Mutations in a minibinder against a LiaF-like domain protein

An arginine in a loop, set beside a helix rich in methionine, leucine and phenylalanine, marked the binding site on the target, a cell wall-active antibiotics response LiaF-like C-terminal domain-containing protein from Actinomycetes. All structures and outcomes described here were computed, and none was tested experimentally.

Target sequence: MNSSISTTRTAADAAAEPVRLHVDHNAVKRLGNWTSADRFEVRARRGSVVLDLRSAQLPAGELVVDLDLDRALVKLLLPDDAVVDQRDIAWSGSGKVKDSVGQHNARKNKDAEPAADVRRVRLTGRIHSGEVRVARGGVAMLAAMFSREYVEDVKQARREGTWPTVDDPTRAPKNA

Starting binder, 63 residues in three helices: SLYEMAKKMYEKLQKTFPDGEREDMKLLVEYDIYIIENSSLKDTKDGREEKEIAKIILSFLNQ

Backbone model:
């Protein structure tokens, strides 16, 4: 069936490898049902990354996004009620996590435990002069797509008579 | 409401691309619907809502 290399010595604590994303002066978008991993390592320098983490196929439990950003932007597409924990980020230079909806939900739920099935995302690692933006709810994907980079990809595809090169869960993995 | 959300997104789309590149905007919105319909997102509340919002936006673009 699949001839891909299997993991050696798969113990209970040798869980799936993290998805690693490396960008330098470019952009990467992972939209739709592009992964089943629960750990992500994002290294970005002078670039941007969009991660769609709304799929119901993602593993139960906490998703971990380990960041190593320098003058870079990461956008996370999350379910409306997801809980984001940013306390473990080591900041240097300017930057922030922009997530007004998440901050509102946290204040609203101070006295109650979040439901067990609520998506939890933990952000960790280092950010030097970078930003993380969280887009939530039914317009999250459209908001990620409304960028000049994404539109330029669409325009180029139209001129060439091809389909846009943005990630599509129904096609083969995109070449670097 | 989904209609009000769609209207706000449509205004943002027009602000982002003020030259009225209508066919490029349609392609973008149609591609969003395609992704949702061909993934597990179609079976989620968020996916269904985004698809409805996208359809409303597409109706604005078809005017």
């Amino acid at each position: 069936m699949n001839s891909s290399i299997s993991t050696t010595r798969t113990a209970a604590d040798a869980a799936a490898e993290p998805v690693r994303l490396h960008v330098d002066h470019n952009a990467v978008k992972r939209l739709g049902n592009w992964t089943s991993a629960d750990r992500f390592e994002v290294r970005a320098r002078r670039g941007s990354v969009v991660l769609d983490l709304r799929s119901a196929q993602l593993p139960a439990g906490e998703l971990v996004v380990d960041l190593d950003l320098d003058r870079a932007l990461v956008k996370l597409l999350l379910p409306d009620d997801a809980v984001v924990d940013q306390r473990d980020i080591a900041w240097s230079g300017s930057g922030k996590v922009k997530d007004s909806v998440g901050q509102h939900n946290a204040r609203k739920n101070k006295d109650a435990e979040p439901a067990a099935d609520v998506r939890r995302v933990r952000l960790t690692g280092r950010i030097h002069s970078g930003e993380v933006r969280v887009a939530r709810g039914g317009v999250a994907m459209l908001a990620a797509m409304f960028s000049r980079e994404y539109v330029e990809d669409v325009k180029q595809a139209r001129r060439e008579g091809t389909w846009p090169t943005v990630d599509d869960p129904t096609r083969a993995p995109k070449n670097a | 409401s989904l209609y009000e959300m769609a209207k706000k997104m449509y205004e943002k789309l027009q602000k982002t691309f003020p030259d009225g590149e209508r066919e490029d905007m349609k392609l973008l919105v149609e591609y969003d619907i395609y992704i949702i319909e061909n993934s597990s997102l179609k079976d989620t509340k968020d996916g269904r809502e985004e698809k409805e919002i996208a359809k409303i936006i597409l109706s604005f673009l078809n005017q």

In the starting model, binder Glu50 formed a salt bridge with that arginine, Arg54, and hydrogen bonds with the backbone of target Met141 and Leu142. Binder Met9, Leu13, Leu28 and Ile35 covered the target's hydrophobic stretch from Val139 to Phe146, while Ser40, in a binder loop, hydrogen-bonded to target Ser55. Every mutation was made in the binder, and each mutant was built from and compared with the best design so far.

Leu28 to Tyr, Asp32 to Phe and Asp46 to His together reduced predicted binding. The original residues had touched target Gly137, Met141, Leu142, Met145 and Phe146. The mutant could not be placed reliably, so crowding by the new rings was only a possible explanation.

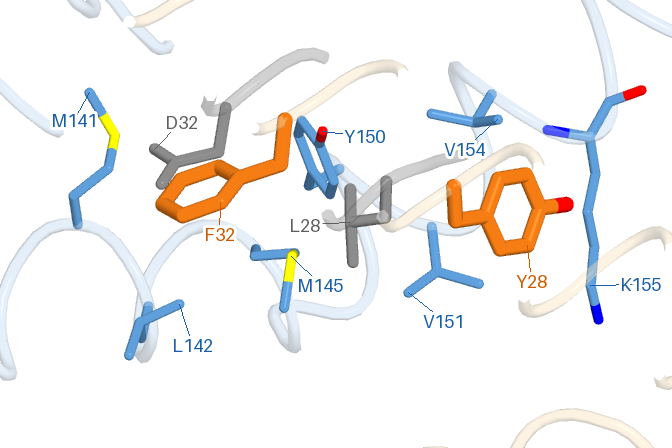
Leu28 to Tyr and Asp32 to Phe near target Met141, Met145 and Tyr150, with old side chains gray, new ones orange and target residues blue. Each close-up shows one of several predicted models, with close polar atoms joined by dashes; some don't hold up in repeat predictions, and the text doesn't count them.

The mutant with Asn38 to Ser, Asp46 to Leu and Ile53 to Phe ranked lower. Binder Asn38 had no steady contact, whereas Asp46 and Ile53 had rested against target Gly137 and Val139. With the new binding mode uncertain, no single mutation could be blamed.

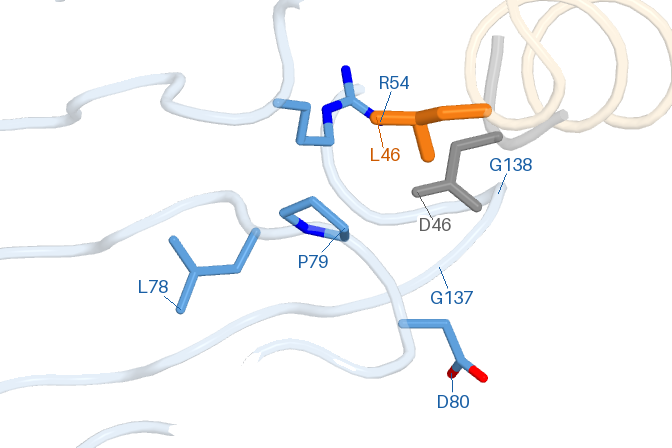
Asp46 to Leu, overlaid on the earlier pose, near target Asp80 and Gly137.

Met9 to Phe with Ser40 to Asp greatly improved predicted binding, and both were kept. Phe9 covered target Val139, Leu142 and Ala143 as methionine had, though here it missed Phe146. Asp40 retained the hydrogen bond to target Ser55 and added one to the backbone of Ala56. Either the rigid ring or the better-anchored loop could have contributed.

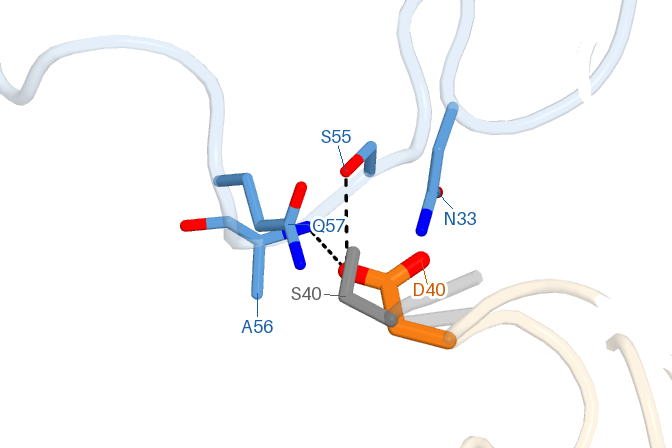
Ser40 to Asp beside target Asn33, Ser55, Ala56 and Gln57.

Leu28 to Glu was predicted to be very harmful. Leucine had nestled against target Phe146, Tyr150 and Val151, and the mutant had no dependable placement. Burying a carboxylate among these largely nonpolar side chains probably cost hydration with little in return.

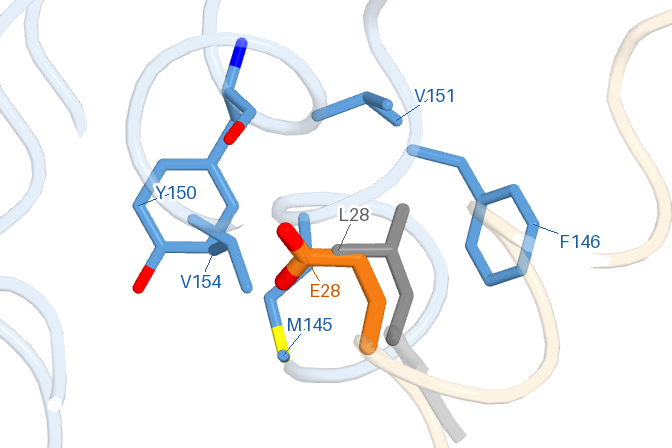
Leu28 to Glu, overlaid on the earlier pose, near target Phe146, Tyr150 and Val151.

Tyr31 to Asp ranked far lower. The tyrosine had lain against target Met145, Tyr150, Trp163 and Pro164, and without it the complex was uncertain. A short, charged side chain seemed poorly suited to that ring-lined surface.

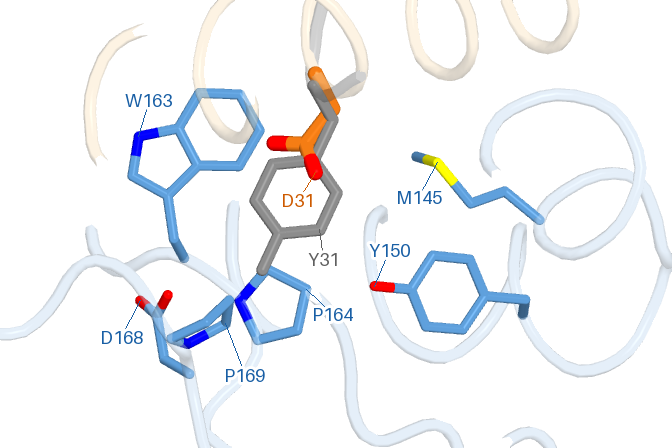
Tyr31 to Asp, overlaid on the earlier pose, near target Tyr150 and Trp163.

Combining Leu13 to Glu, Tyr34 to His and Leu41 to Asp sharply reduced predicted binding. Leu13 had touched target Phe146 and Leu41 target Arg54, while binder Tyr34 had no steady partner. No reliable complex emerged, perhaps because both leucines gave up nonpolar contact for charge.

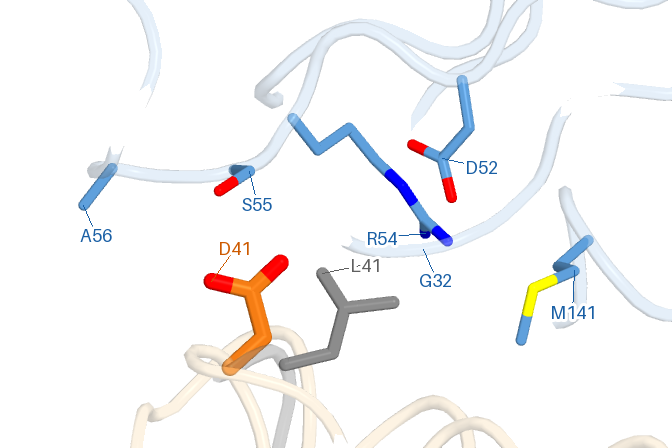
Leu41 to Asp, overlaid on the earlier pose, near target Asp52 and Arg54.

Tyr31 to Gln, Glu49 to Gln and Ser59 to Asp together ranked higher and were carried forward. Gln31 kept contact with target Tyr150 and Trp163 and exchanged Met145 and Pro164 for Val154. Being neutral and longer, it may have fitted where aspartate had not. Binder Gln49 reached target Gly138, binder Asp59 made no steady contact, and the binder loop gained contacts with target Gly32 and Asn33. The contributions could not be separated.

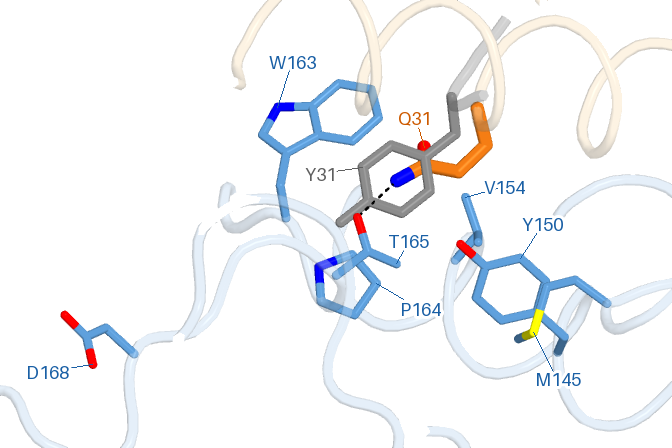
Tyr31 to Gln among target Tyr150, Val154 and Trp163.

Gln31 to Leu with Glu50 to Tyr greatly reduced predicted binding. Gln31 had touched target Tyr150, Val154 and Trp163, and Glu50 had linked target Arg54 to the backbone of Met141 and Leu142. Tyrosine could not reproduce that charged network, a plausible reason why the model found no trustworthy fit.

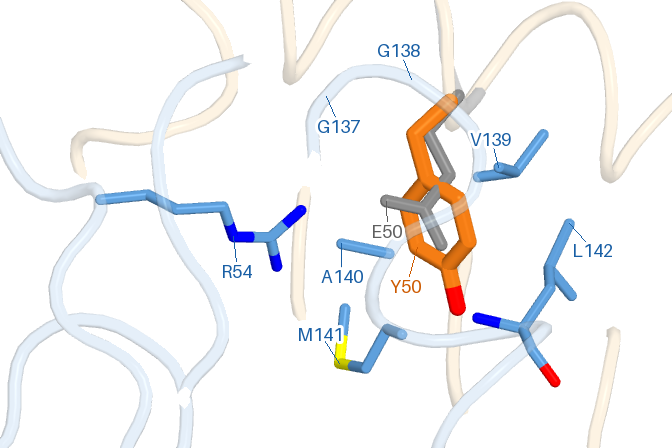
Glu50 to Tyr, overlaid on the earlier pose, near target Arg54, Met141 and Leu142.

Tyr34 to Trp paired with Glu50 to Phe ranked far lower. Binder Tyr34 had by now been touching target Trp163, and the mutant's placement was unreliable. The lost glutamate was the likelier cause, since phenylalanine could neither pair with arginine nor accept hydrogen bonds from the amides exposed at the start of the target helix.

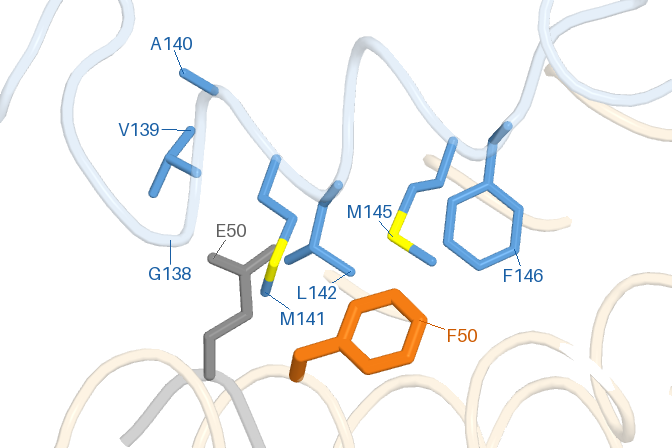
Glu50 to Phe near target Val139, Met141 and Leu142.

On its own, Asp40 to Ile was predicted to be very harmful. Asp40 had hydrogen-bonded to target Asn33 and Ser55 and to the backbone of Ala56 and Gln57. Isoleucine still touched target Ser55 and Ala56 but made none of those bonds, and binder Ser39 lost target Gly32 and Asn33. This polar site apparently needed hydrogen bond acceptors more than bulk.

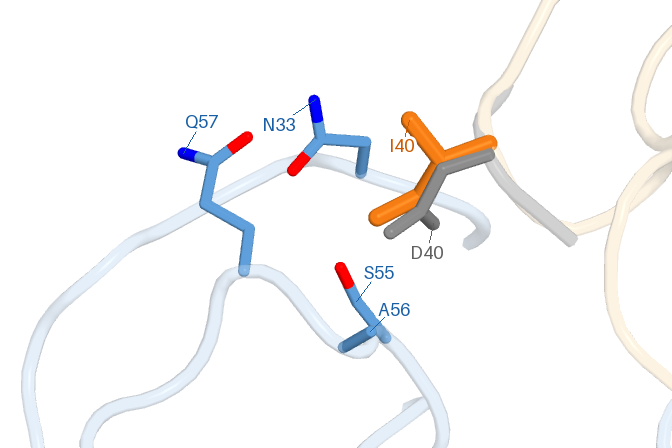
Asp40 to Ile beside target Asn33, Ser55 and Ala56.

With Ile35 to Ser and Asp40 to Met, predicted binding was much reduced. Serine lost isoleucine's contacts with target Leu31 and Met141. Methionine reached target Gln57 and Pro173 but formed none of aspartate's hydrogen bonds, so both nonpolar and polar anchoring probably suffered.

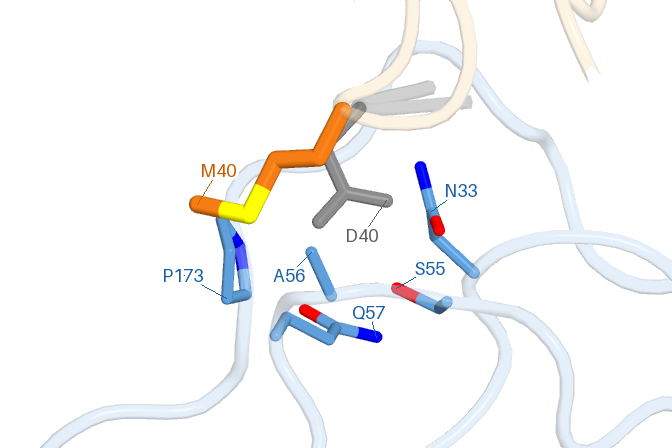
Asp40 to Met near target Ser55, Gln57 and Pro173.

The mutant carrying Thr16 to Ile, Asp24 to Gln and Asp32 to Glu ranked far lower. Thr16 had only grazed target Phe146, Asp24 had formed a salt bridge with target Lys155, and Asp32 had touched target Met141 and Leu142. Removing the salt bridge may have mattered, but the new complex was too uncertain to tell.

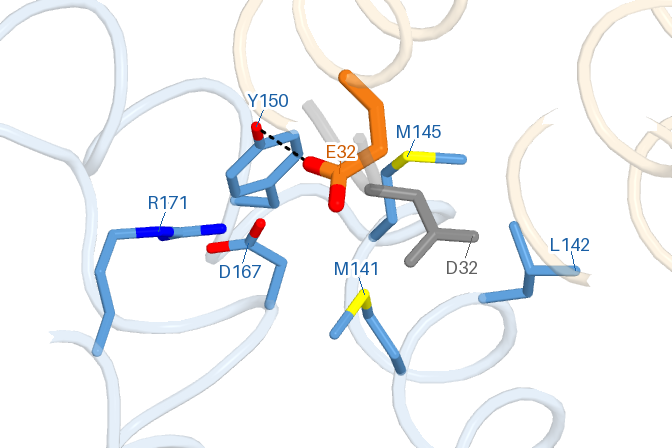
Asp32 to Glu near target Met141, Leu142 and Met145.

Asp40 to His reduced predicted binding, though less severely than isoleucine had. Histidine hydrogen-bonded to target Gln57 but lost the bonds to Asn33, Ser55 and Ala56. A polar ring thus appeared to replace only part of the carboxylate's role.

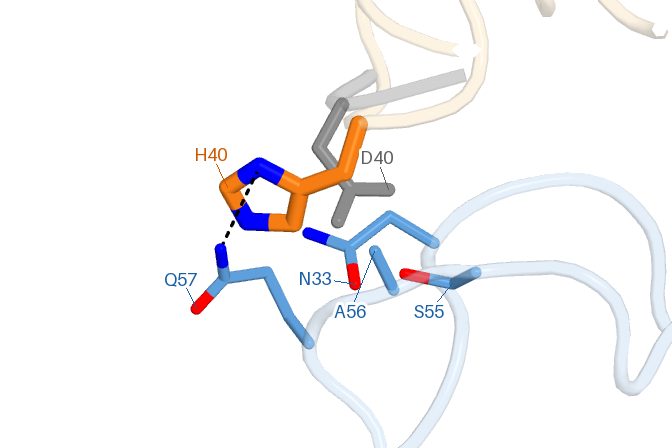
Asp40 to His beside target Asn33, Ser55 and Gln57.

Leu2 to Asn was predicted to be helpful and joined the best design so far. Neither side chain, at the start of the binder's first helix, made steady contact with the target, so the contacts did not explain the gain.

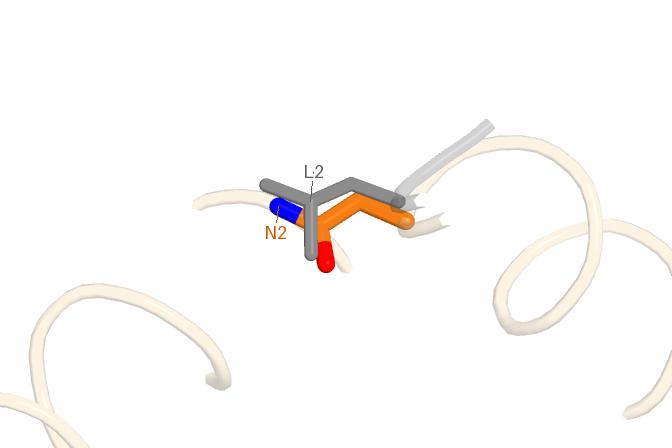
Leu2 to Asn, with no target residue close enough to be drawn.

Thr16 to Leu, Asp32 to Val and Asp46 to Glu improved predicted binding and were all retained. Thr16 had made a backbone hydrogen bond to target Arg148, whereas Leu16 spread over target Phe146, Ser147, Arg148 and Val151. Val32 offered a nonpolar face to target Met141 and also reached Leu142. Glu46 kept the hydrogen bond to the backbone of target Asp80 and added contact with Pro79. Elsewhere, the salt bridge of binder Asp24 moved from target Lys155 to Arg158. Better hydrophobic matching was a reasonable explanation, although no mutation was tested alone.

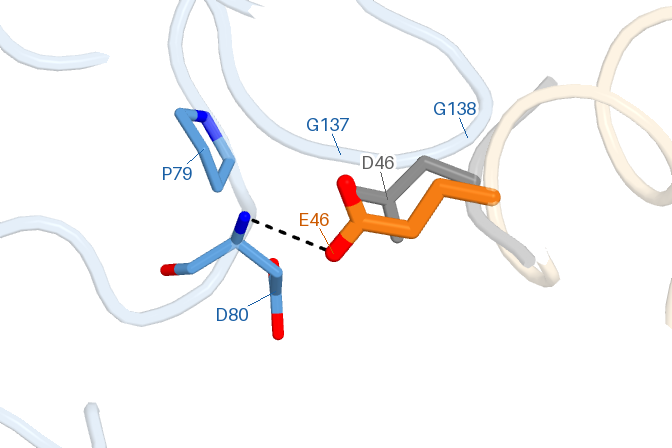
Asp46 to Glu near target Pro79, Asp80 and Gly137.

Phe9 to Met, Gln31 to Asn and Ile35 to Tyr together ranked far lower. Met9 lost target Val139, and Asn31 traded target Met145 and Pro164 for Trp163 and a hydrogen bond to Tyr150. Tyr35 kept isoleucine's partners and added target Met145, Asp167 and Pro169. Wider contact was therefore no guarantee of a gain, and the cause remained unclear.

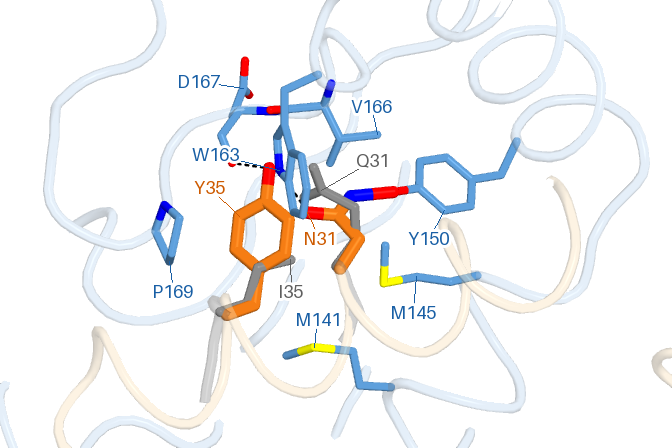
Ile35 to Tyr and Gln31 to Asn near target Met141, Tyr150 and Trp163.

Gln31 to Tyr, Val32 to Asp and Asp40 to Ser, all returns to starting residues, strongly reduced predicted binding. Tyr31 added target Trp163, but Asp32 lost target Met141. Ser40 kept its bonds to target Ser55 and Ala56 without those to Asn33 and Gln57. A looser loop and a charge beside hydrophobic residues may both have hurt.

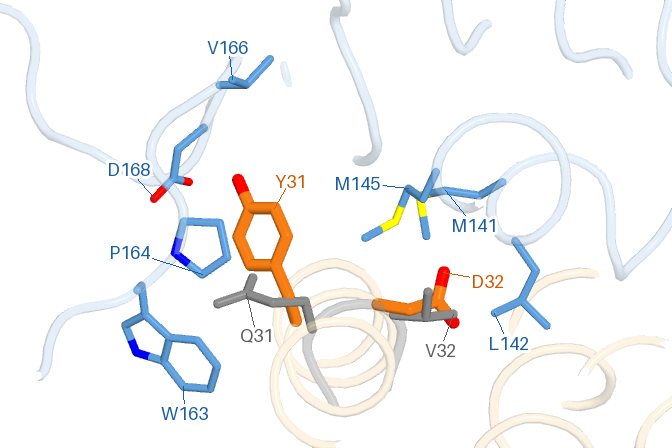
Gln31 to Tyr and Val32 to Asp near target Leu142, Met145 and Trp163.

The combination of Glu4 to Ile, Leu16 to Gly and Phe17 to Asp was predicted to be very harmful. Binder Glu4 had no steady contact, but Leu16 and Phe17 had covered target Phe146 to Arg148, Val151 and Lys155. The mutant could not be positioned with confidence, possibly because that cover was gone and glycine weakened the helix.

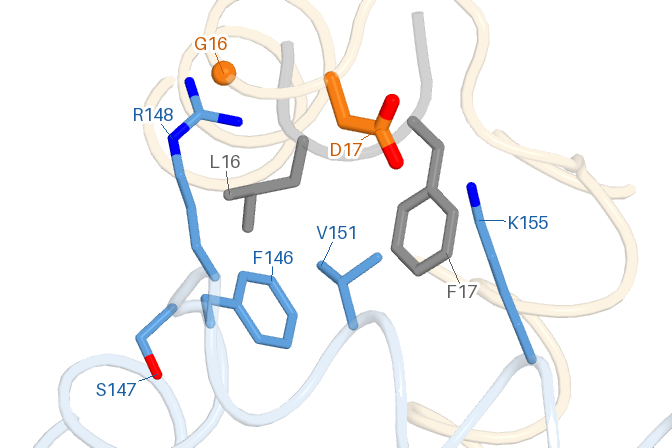
Leu16 to Gly and Phe17 to Asp, overlaid on the earlier pose, near target Phe146, Val151 and Lys155.

Leu28 to Trp with Glu50 to Leu ranked far lower. Trp28 stayed against target Met145 and Phe146 and hydrogen-bonded to the Met145 backbone. Leu50 merely brushed target Leu142, with the salt bridge and backbone bonds gone. The binder shifted, its Phe9 left target Val139, Leu142 and Ala143, and its Asp40 approached the like charge of target Asp80. This suggested that Glu50 had held the binder in register, although the bulky tryptophan could also have displaced it.

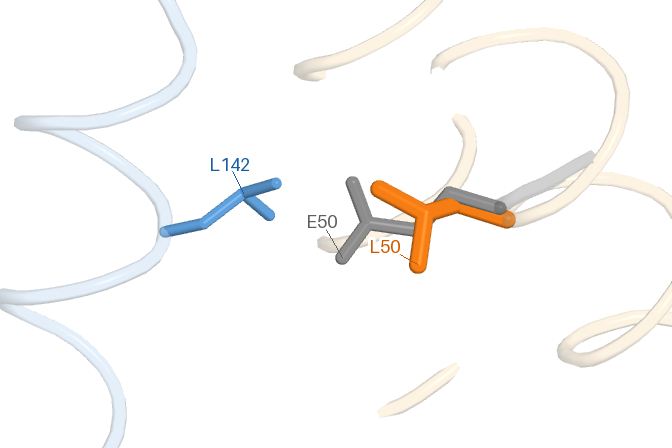
Glu50 to Leu near target Leu142, with the old binder overlaid on the new pose.

The best design overall carried Leu2 to Asn, Met9 to Phe, Thr16 to Leu, Tyr31 to Gln, Asp32 to Val, Ser40 to Asp, Asp46 to Glu, Glu49 to Gln and Ser59 to Asp. It ranked far higher than the start, and its interface was predicted with confidence.

Final sequence: SNYEMAKKFYEKLQKLFPDGEREDMKLLVEQVIYIIENSDLKDTKEGRQEKEIAKIILDFLNQ

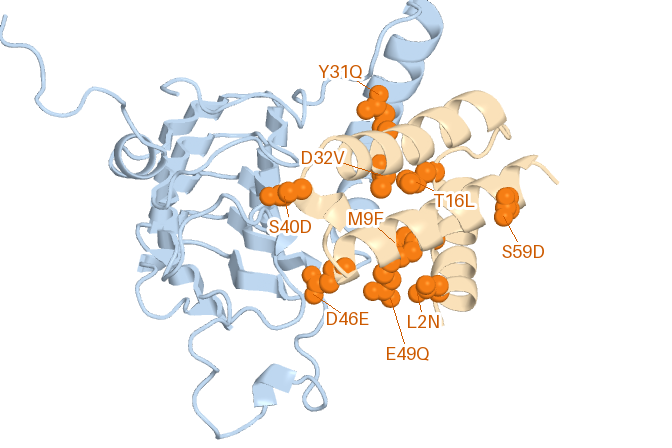
The final complex, with the target pale blue, the binder pale orange and side chains that differ from the start as orange spheres.

The predictions favored a binder with two carboxylate anchors beside a hydrophobic face. Aspartate at binder position 40 bonded to the target loop from Ser55 to Gln57, and both single replacements ranked lower. Glutamate at 50 joined target Arg54 to the backbone of Ala140 to Leu142, and every mutant lacking it ranked far lower, although each carried another mutation. Nonpolar side chains at binder positions 9, 13, 16, 17, 28, 32 and 35 covered the target surface around Met141, Leu142, Met145, Phe146 and Val151. Around that face, the favored design had neutral glutamine at 31, aspartate at 24 opposite target Arg158, and glutamate at 46 against the backbone of target Asp80. The predictions argued most directly against negative charge at 28 or 31 and against replacing Asp40 and, with less certain attribution, against hydrophobic residues at 50 or stripping the nonpolar side chains from 13, 16, 17 and 35.